The target is a LytR/AlgR family response regulator transcription factor from Flavobacterium gyeonganense, possibly a single domain of it.

Target sequence: MRKIFIKDGEKRYFIQLDEIYLIESLENYTRLFFQGTKALQRRSLRQWEEMLDQTIFFRINRTEIINIHYIQELNRTSAGKLEVKLKTGELLEVSNRQAVKLKNINRI

Starting minibinder sequence: QNEEEKVREAIKIMKRILKRIAKNSSNSDQFDIEAQKAFQKLLEKAEKEGFSEEAIKEVEEAFFEFYQELEKKLQ

Backbone model:
């Protein structure tokens, strides 16, 4: 099982990729959400995409990448936009462009 | 070649690559980005070559120790 190396202040450690459920862009950092904790990484969402399998770690909009194995529900809003509910409780909007791509991945 | 020899060779290759990245890096943030990319590619190759979970763990531990050694020098 693949792991990724985390730098978090003075701490250095590995986490398993399947523990990560959300990566959120915050100005010059990304915030990594994994099993019971969060860590800031000096990496862009683009750099995460280059590092990770994009069929599992899928960019849903300009600011967020999700792990598709944590999807609980896919729903449409009244405005017709696709929305993802994660098993961990987050409710996230998928951009129209990425919604087309997500339907293709989710059917496989 | 047995798994122990494959692990030793993978660690040698990893250390050589990390040293090169460290020489070409201006700071620890640049080093982290490039080192992480290189390490993920090496792990992909090791998985494709059929390394056991124990073998992968050895490579990860060697990476952890050597990464920290190189990072300290970049401060």
């Amino acid at each position: 099982m693949r792991k990724i190396f985390i730098k978090d202040g003075e701490k250095r450690y590995f986490i398993q990729l399947d523990e990560i459920y959300l990566i959120e862009s915050l100005e010059n950092y990304t915030r990594l959400f994994f099993q019971g904790t969060k860590a800031l990484q000096r990496r862009s969402l683009r750099q995460w995409e280059e590092m990770l399998d994009q069929t599992i770690f899928f960019r849903i909009n300009r600011t967020e990448i999700i792990n598709i194995h944590y999807i609980q529900e896919l729903n449409r809003t009244s405005a017709g936009k696709l929305e993802v509910k994660l098993k961990t409780g987050e409710l996230l909007e998928v951009s129209n462009r990425q919604a087309v791509k997500l339907k293709n991945i989710n059917r496989i | 070649q047995n798994e122990e020899e494959k692990v030793r060779e993978a660690i040698k290759i990893m250390k050589r690559i990390l040293k090169r990245i460290a020489k070409n890096s201006s700071n620890s943030d640049q080093f982290d980005i490039e080192a992480q990319k290189a390490f993920q590619k090496l792990l992909e190759k090791a998985e494709k070559e059929g390394f056991s979970e124990e073998a992968i763990k050895e490579v990860e531990e060697a990476f952890f120790e050597f990464y920290q050694e190189l990072e300290k020098k970049l401060q």

All structures and outcomes here are computational predictions of the binding interface, not measurements.

## Design 1: K37Y and Y67L

The first design combined K37Y in the binder's second helix with Y67L in its third. The starting binder had no reliable docking position, so neither original residue had known contacts. The pair was flagged as a predicted affinity loss. Placement stayed uncertain, leaving the drop unexplained, and the starting sequence remained the current lead.

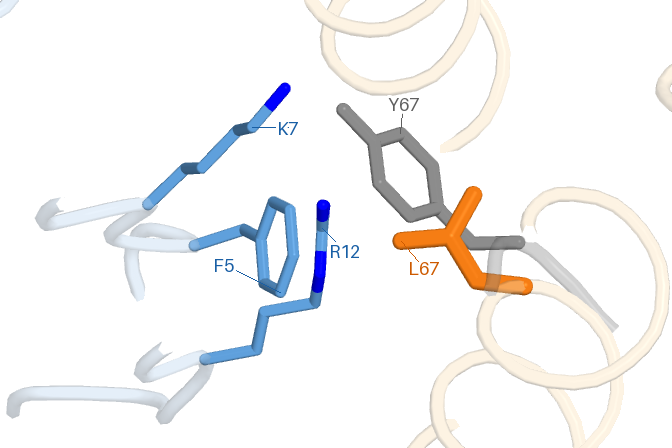
Y67L near target F5, K7 and R12, with the old side chain gray, the new one orange and target residues blue. Dashes in these pictures mark polar contacts in a single prediction; the text goes by what most predictions agree on, which may be fewer bonds.

## Design 2: F39L

F39L replaced an aromatic ring in the binder's second helix, still without a known partner, with a smaller aliphatic group. Following the change, predicted binding was essentially unaltered. No dependable binding mode emerged, and the change was dropped.

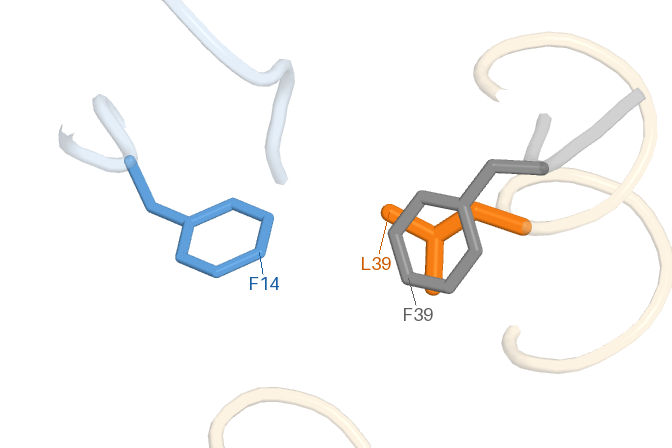
F39L beside target F14.

## Design 3: Q68N

Binder Q68, in the third helix, likewise had no established contacts. Q68N shortened it while keeping its amide. This left the binder about as sticky toward the target in the prediction. Its position was still unresolved, and Q68 stayed.

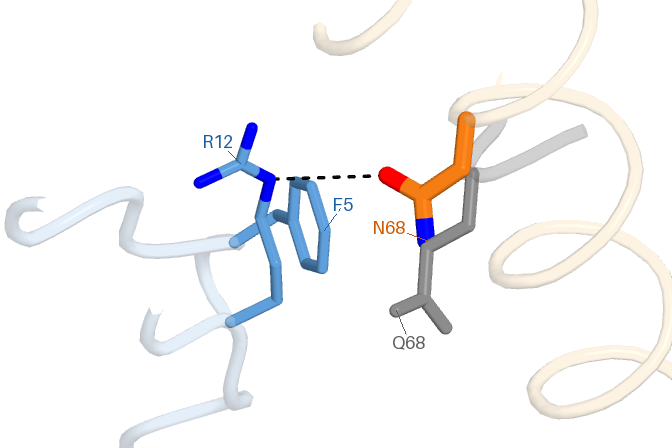
Q68N with target F5 and R12.

## Design 4: E44A and Q68D

E44A removed a negative charge from the binder's second helix, and Q68D added one to its third. Neither original residue had an assignable partner. The modelled interaction was largely unaffected. The variant still lacked a credible docking position and was set aside.

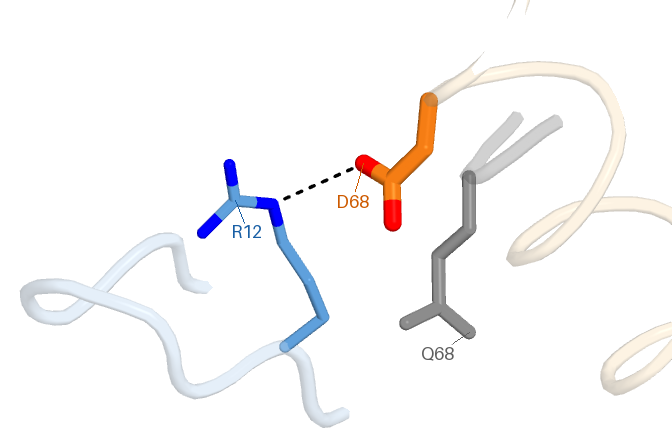
Q68D near target R12.

## Design 5: F39M

F39M exchanged the same unplaced binder ring for a flexible, sulfur-containing chain. The variant was predicted to roughly preserve affinity. Like leucine, methionine produced no trustworthy complex, so neither tie revealed much about this position. F39 was retained.

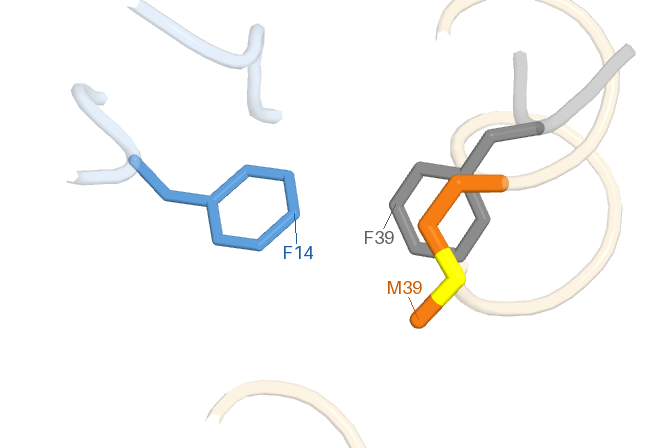
F39M beside target F14.

## Design 6: E60K

E60K reversed a charge in the binder's third helix, where no contacts were yet defined. The change was computed to destabilize the complex. With placement still uncertain, no particular interaction could be blamed, and E60 stayed.

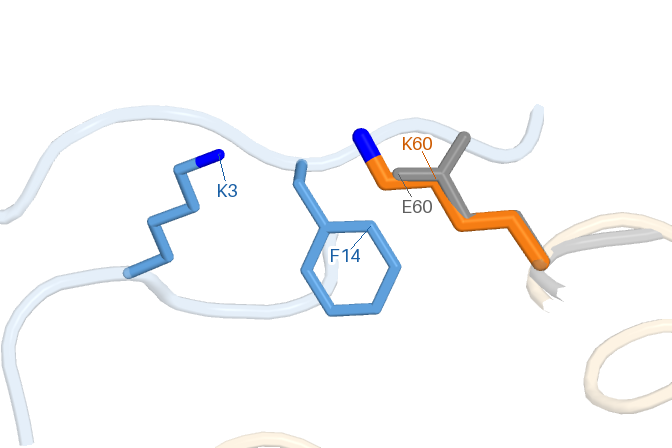
E60K near target K3 and F14, with the old binder overlaid on the new pose.

## Design 7: F64K

Binder F64, also in the third helix, had no known partner. F64K replaced its ring with a long, positively charged chain. This was flagged as a large predicted affinity gain. The binder now had a well-defined position, with K64 lying against F5 on a target strand.

Lysine's hydrocarbon stem can cover a ring while its charged tip stays in water, which may have suited this spot better than a rigid phenyl group. That contact alone hardly explained so large a gain. The F64K variant became the current lead.

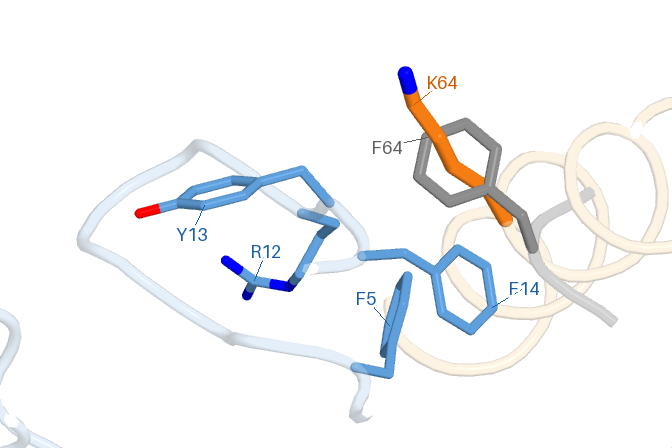
F64K with target F5, R12, Y13 and F14.

## Design 8: E60Q and E71Q

E60Q and E71Q neutralized two acids on the binder's third helix. E60 had rested against target K3 and F14 and formed a salt bridge with K3, while E71 had bridged to target K7 and R12. Following these changes, predicted binding was sharply reduced.

The binder lost its defined position. Glutamine keeps glutamate's approximate shape but lacks its charge, so attraction to these basic strand residues probably helped hold the helix in place. The loss could not be assigned to either change alone, and both were discarded.

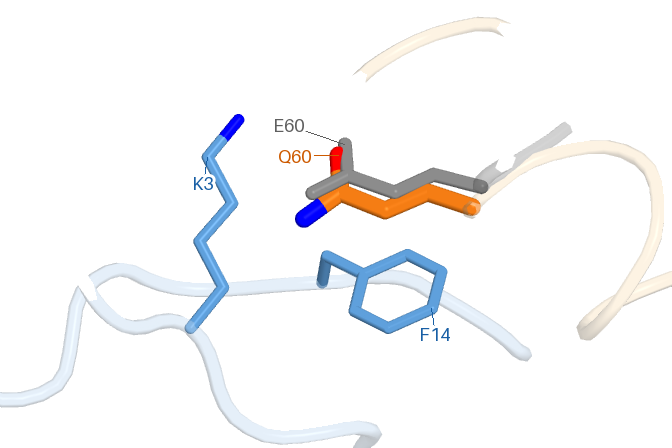
E60Q with target K3 and F14.

## Design 9: Y67M

Y67M removed a ring from the binder's third helix that had leaned on target F5. It made the binder less sticky in the prediction. M67 still reached F5, while binder D32 switched its salt bridge from target R43 to K7. A broad ring may have covered F5 better than a flexible chain, though the shifted bridge could also have mattered. Y67 stayed.

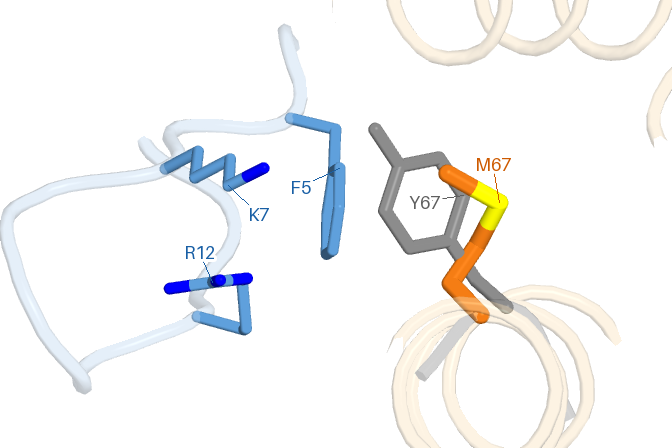
Y67M with target F5, K7 and R12.

## Design 10: I33F

Binder I33, in the second helix, had only grazed target Q47. I33F put a larger, aromatic side chain there. The modelled interaction benefited greatly.

F33 lay across Q47, E50 and M51 on a target helix, apparently filling space that isoleucine could not reach. Binder K37 gained a salt bridge to target E50, and binder Q40 and L43 engaged target R2. Binder D32 lost its packing against target K7, as did Q40 against target M1. This design became the current lead.

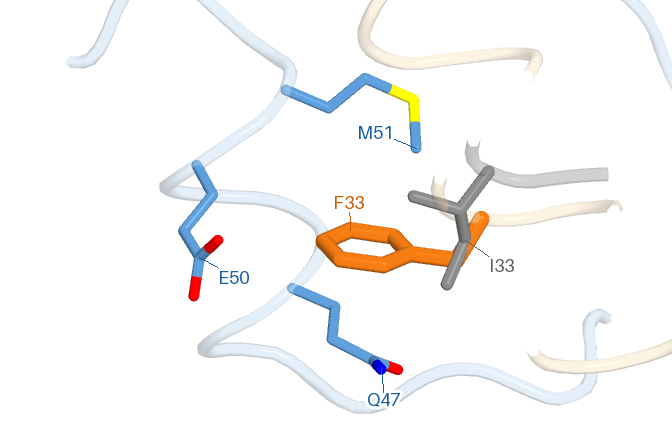
I33F with target Q47, E50 and M51.

## Design 11: F33Y and Q36N

F33Y added a hydroxyl to the binder ring covering target Q47, E50 and M51. Q36N shortened a nearby binder residue that had hydrogen-bonded to the backbone of target F5 and touched F5 and M51. The variant was predicted to enhance affinity.

Y33 kept its hold on Q47 and M51 and hydrogen-bonded to E50. N36 preserved the backbone bond and the M51 contact but no longer packed against F5. Target K7 also gained a hydrogen bond from binder S28, a salt bridge from D29 and packing from D32. The added polar contacts plausibly helped, although neither change was tested alone. Both entered the current lead.

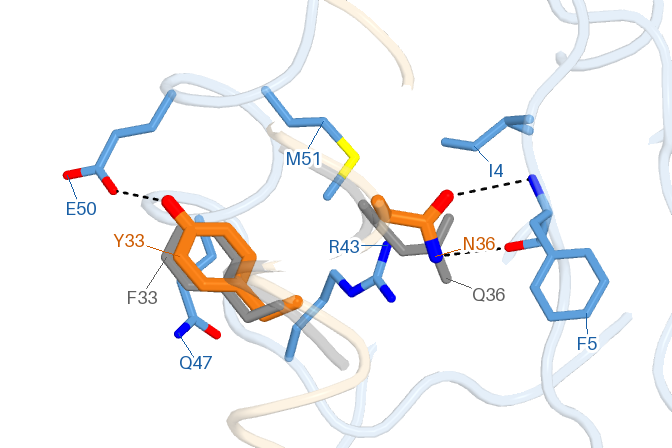
F33Y and Q36N with target I4, F5, R43, Q47, E50 and M51.

## Design 12: E47A

E47A trimmed an acid in the binder's second helix that had lain against target R2 and formed a salt bridge with it. The computed stability of the complex was about the same. A47 made no lasting target contact, suggesting that the bridge contributed little, perhaps because water competes well for charges on a loop. The current lead kept E47.

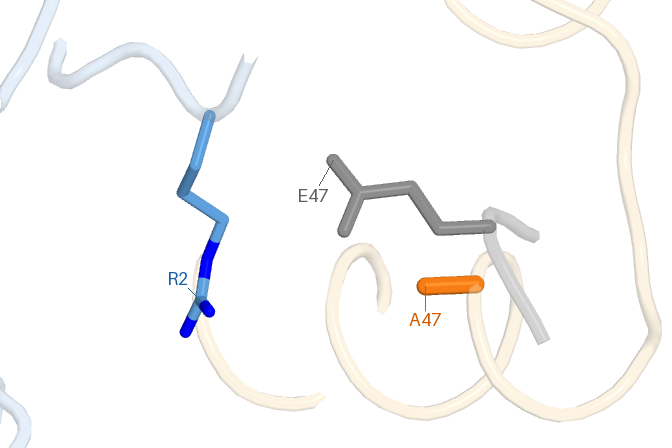
E47A beside target R2.

## Design 13: Q40V

Binder Q40, in the second helix, had touched target R2 and hydrogen-bonded to it and to the K3 backbone. Q40V substituted a short, nonpolar side chain. It was flagged as roughly neutral for predicted affinity.

V40 merely brushed target K3 and M51, and binder L43 lost contact with R2. New packing of binder N36 against target I4 and F5, and of binder K64 against target R12, may have compensated. The change was not adopted.

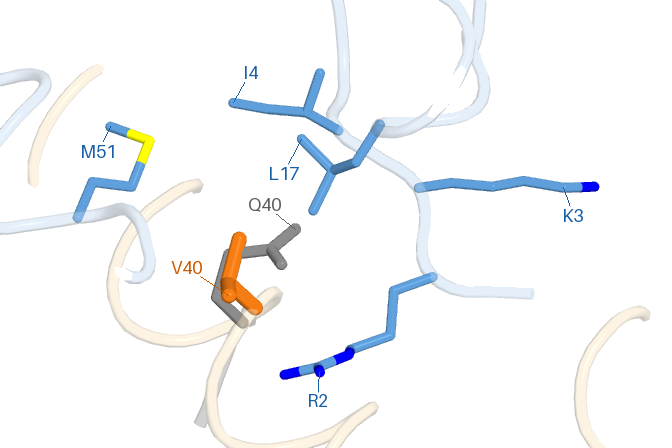
Q40V with target R2, K3, I4, L17 and M51.

## Design 14: D29Q

D29Q replaced an acid early in the binder's second helix with a longer, neutral amide. D29 had formed salt bridges with target K7 and R42 and rested against R42. Following the change, predicted binding fell steeply.

Q29 still touched R42 and hydrogen-bonded to its backbone, but the bridges were gone. Binder S28 and D32 also let go of target K7, and binder N36 shifted from target M51 to F5. Binder Y67 gained contact with K7, evidently too little to compensate. A negative charge between K7 and R42 probably anchored this end of the helix, and D29 stayed.

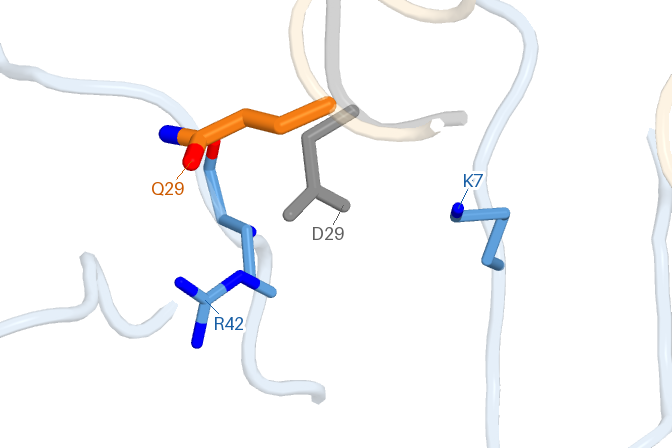
D29Q with target K7 and R42.

## Design 15: K37F

In the current lead, K37 on the binder's second helix only skimmed target E50 and M51. K37F introduced a ring there. The binder came out about equally sticky in the prediction. F37 settled against both residues, but the extra contact may have been offset by losing a positive charge near E50. K37 was retained.

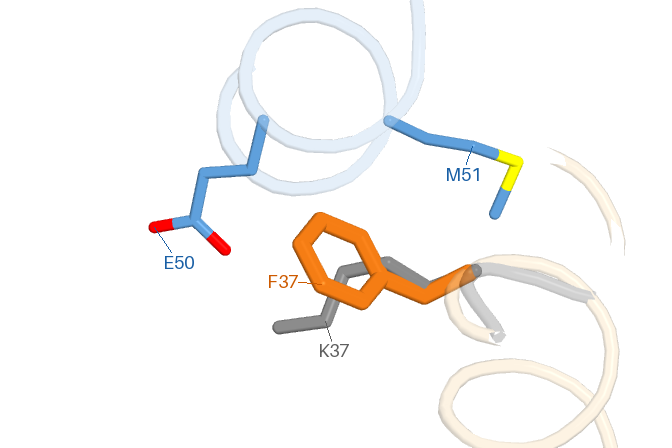
K37F with target E50 and M51.

## Design 16: F63L and K64E

F63L and K64E altered neighbors in the binder's third helix. F63 had covered target F5 and F14, while K64 had touched F5 and hydrogen-bonded to the backbone of target R12. The modelled interaction suffered badly.

L63 scarcely reached F14, and E64 moved to target Y13 and F14, bonding to the F14 backbone. Binder N36 and F39 picked up F5, and L43 moved from target R2 to F14, but binder S28 and D29 lost their bonds to target K7. Lost aromatic packing and a shifted fit were plausible causes, though the changes could not be judged separately. Neither was kept.

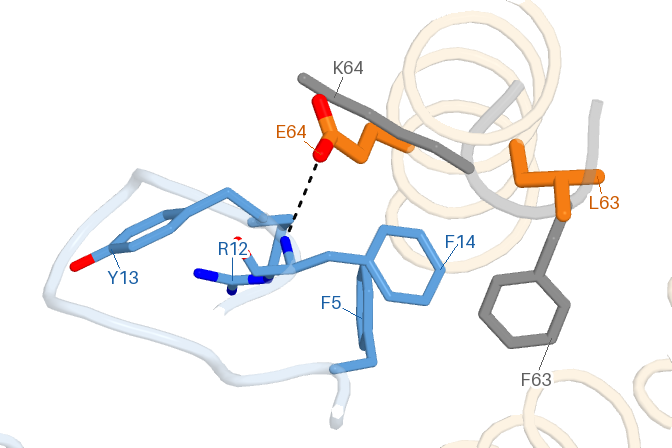
F63L and K64E with target F5, R12, Y13 and F14.

## What the target wants

Design 11 was the best overall, carrying I33Y, Q36N and F64K. It had a confidently modelled interface and far stronger predicted binding than the start.

Final sequence: QNEEEKVREAIKIMKRILKRIAKNSSNSDQFDYEANKAFQKLLEKAEKEGFSEEAIKEVEEAFKEFYQELEKKLQ

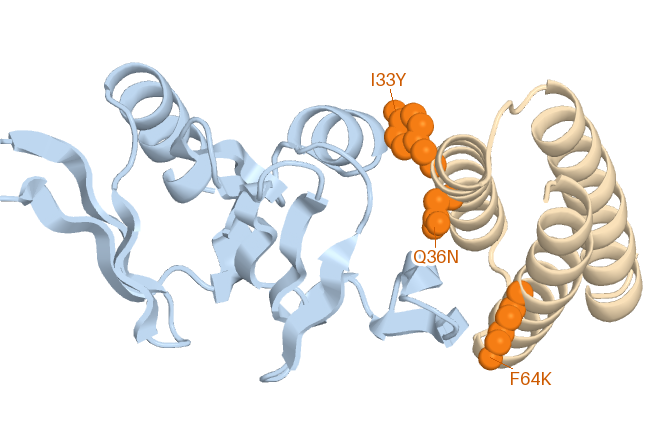
The final complex, with the target pale blue, the binder pale orange and side chains differing from the start shown as orange spheres.

The predictions favored two binder helices covering target F5 and F14, with acids meeting the surrounding basic residues. Binder D29 paired with target K7 and R42, E60 with K3, and E71 with R12. Aromatic F63 and Y67, along with lysine at binder position 64, covered F5. On the target helix, the predictions favored a ring at binder position 33 against Q47 and M51, with tyrosine also bonding to E50, while a binder amide at 36 held the target F5 backbone.

Binder positions 37, 40 and 47 tolerated the single changes tried in the docked complex, so a gained or lost contact did not always matter. The predictions argued against neutralizing binder D29, neutralizing E60 and E71 together, reversing the charge at 60, replacing Y67 with methionine, or combining F63L with K64E.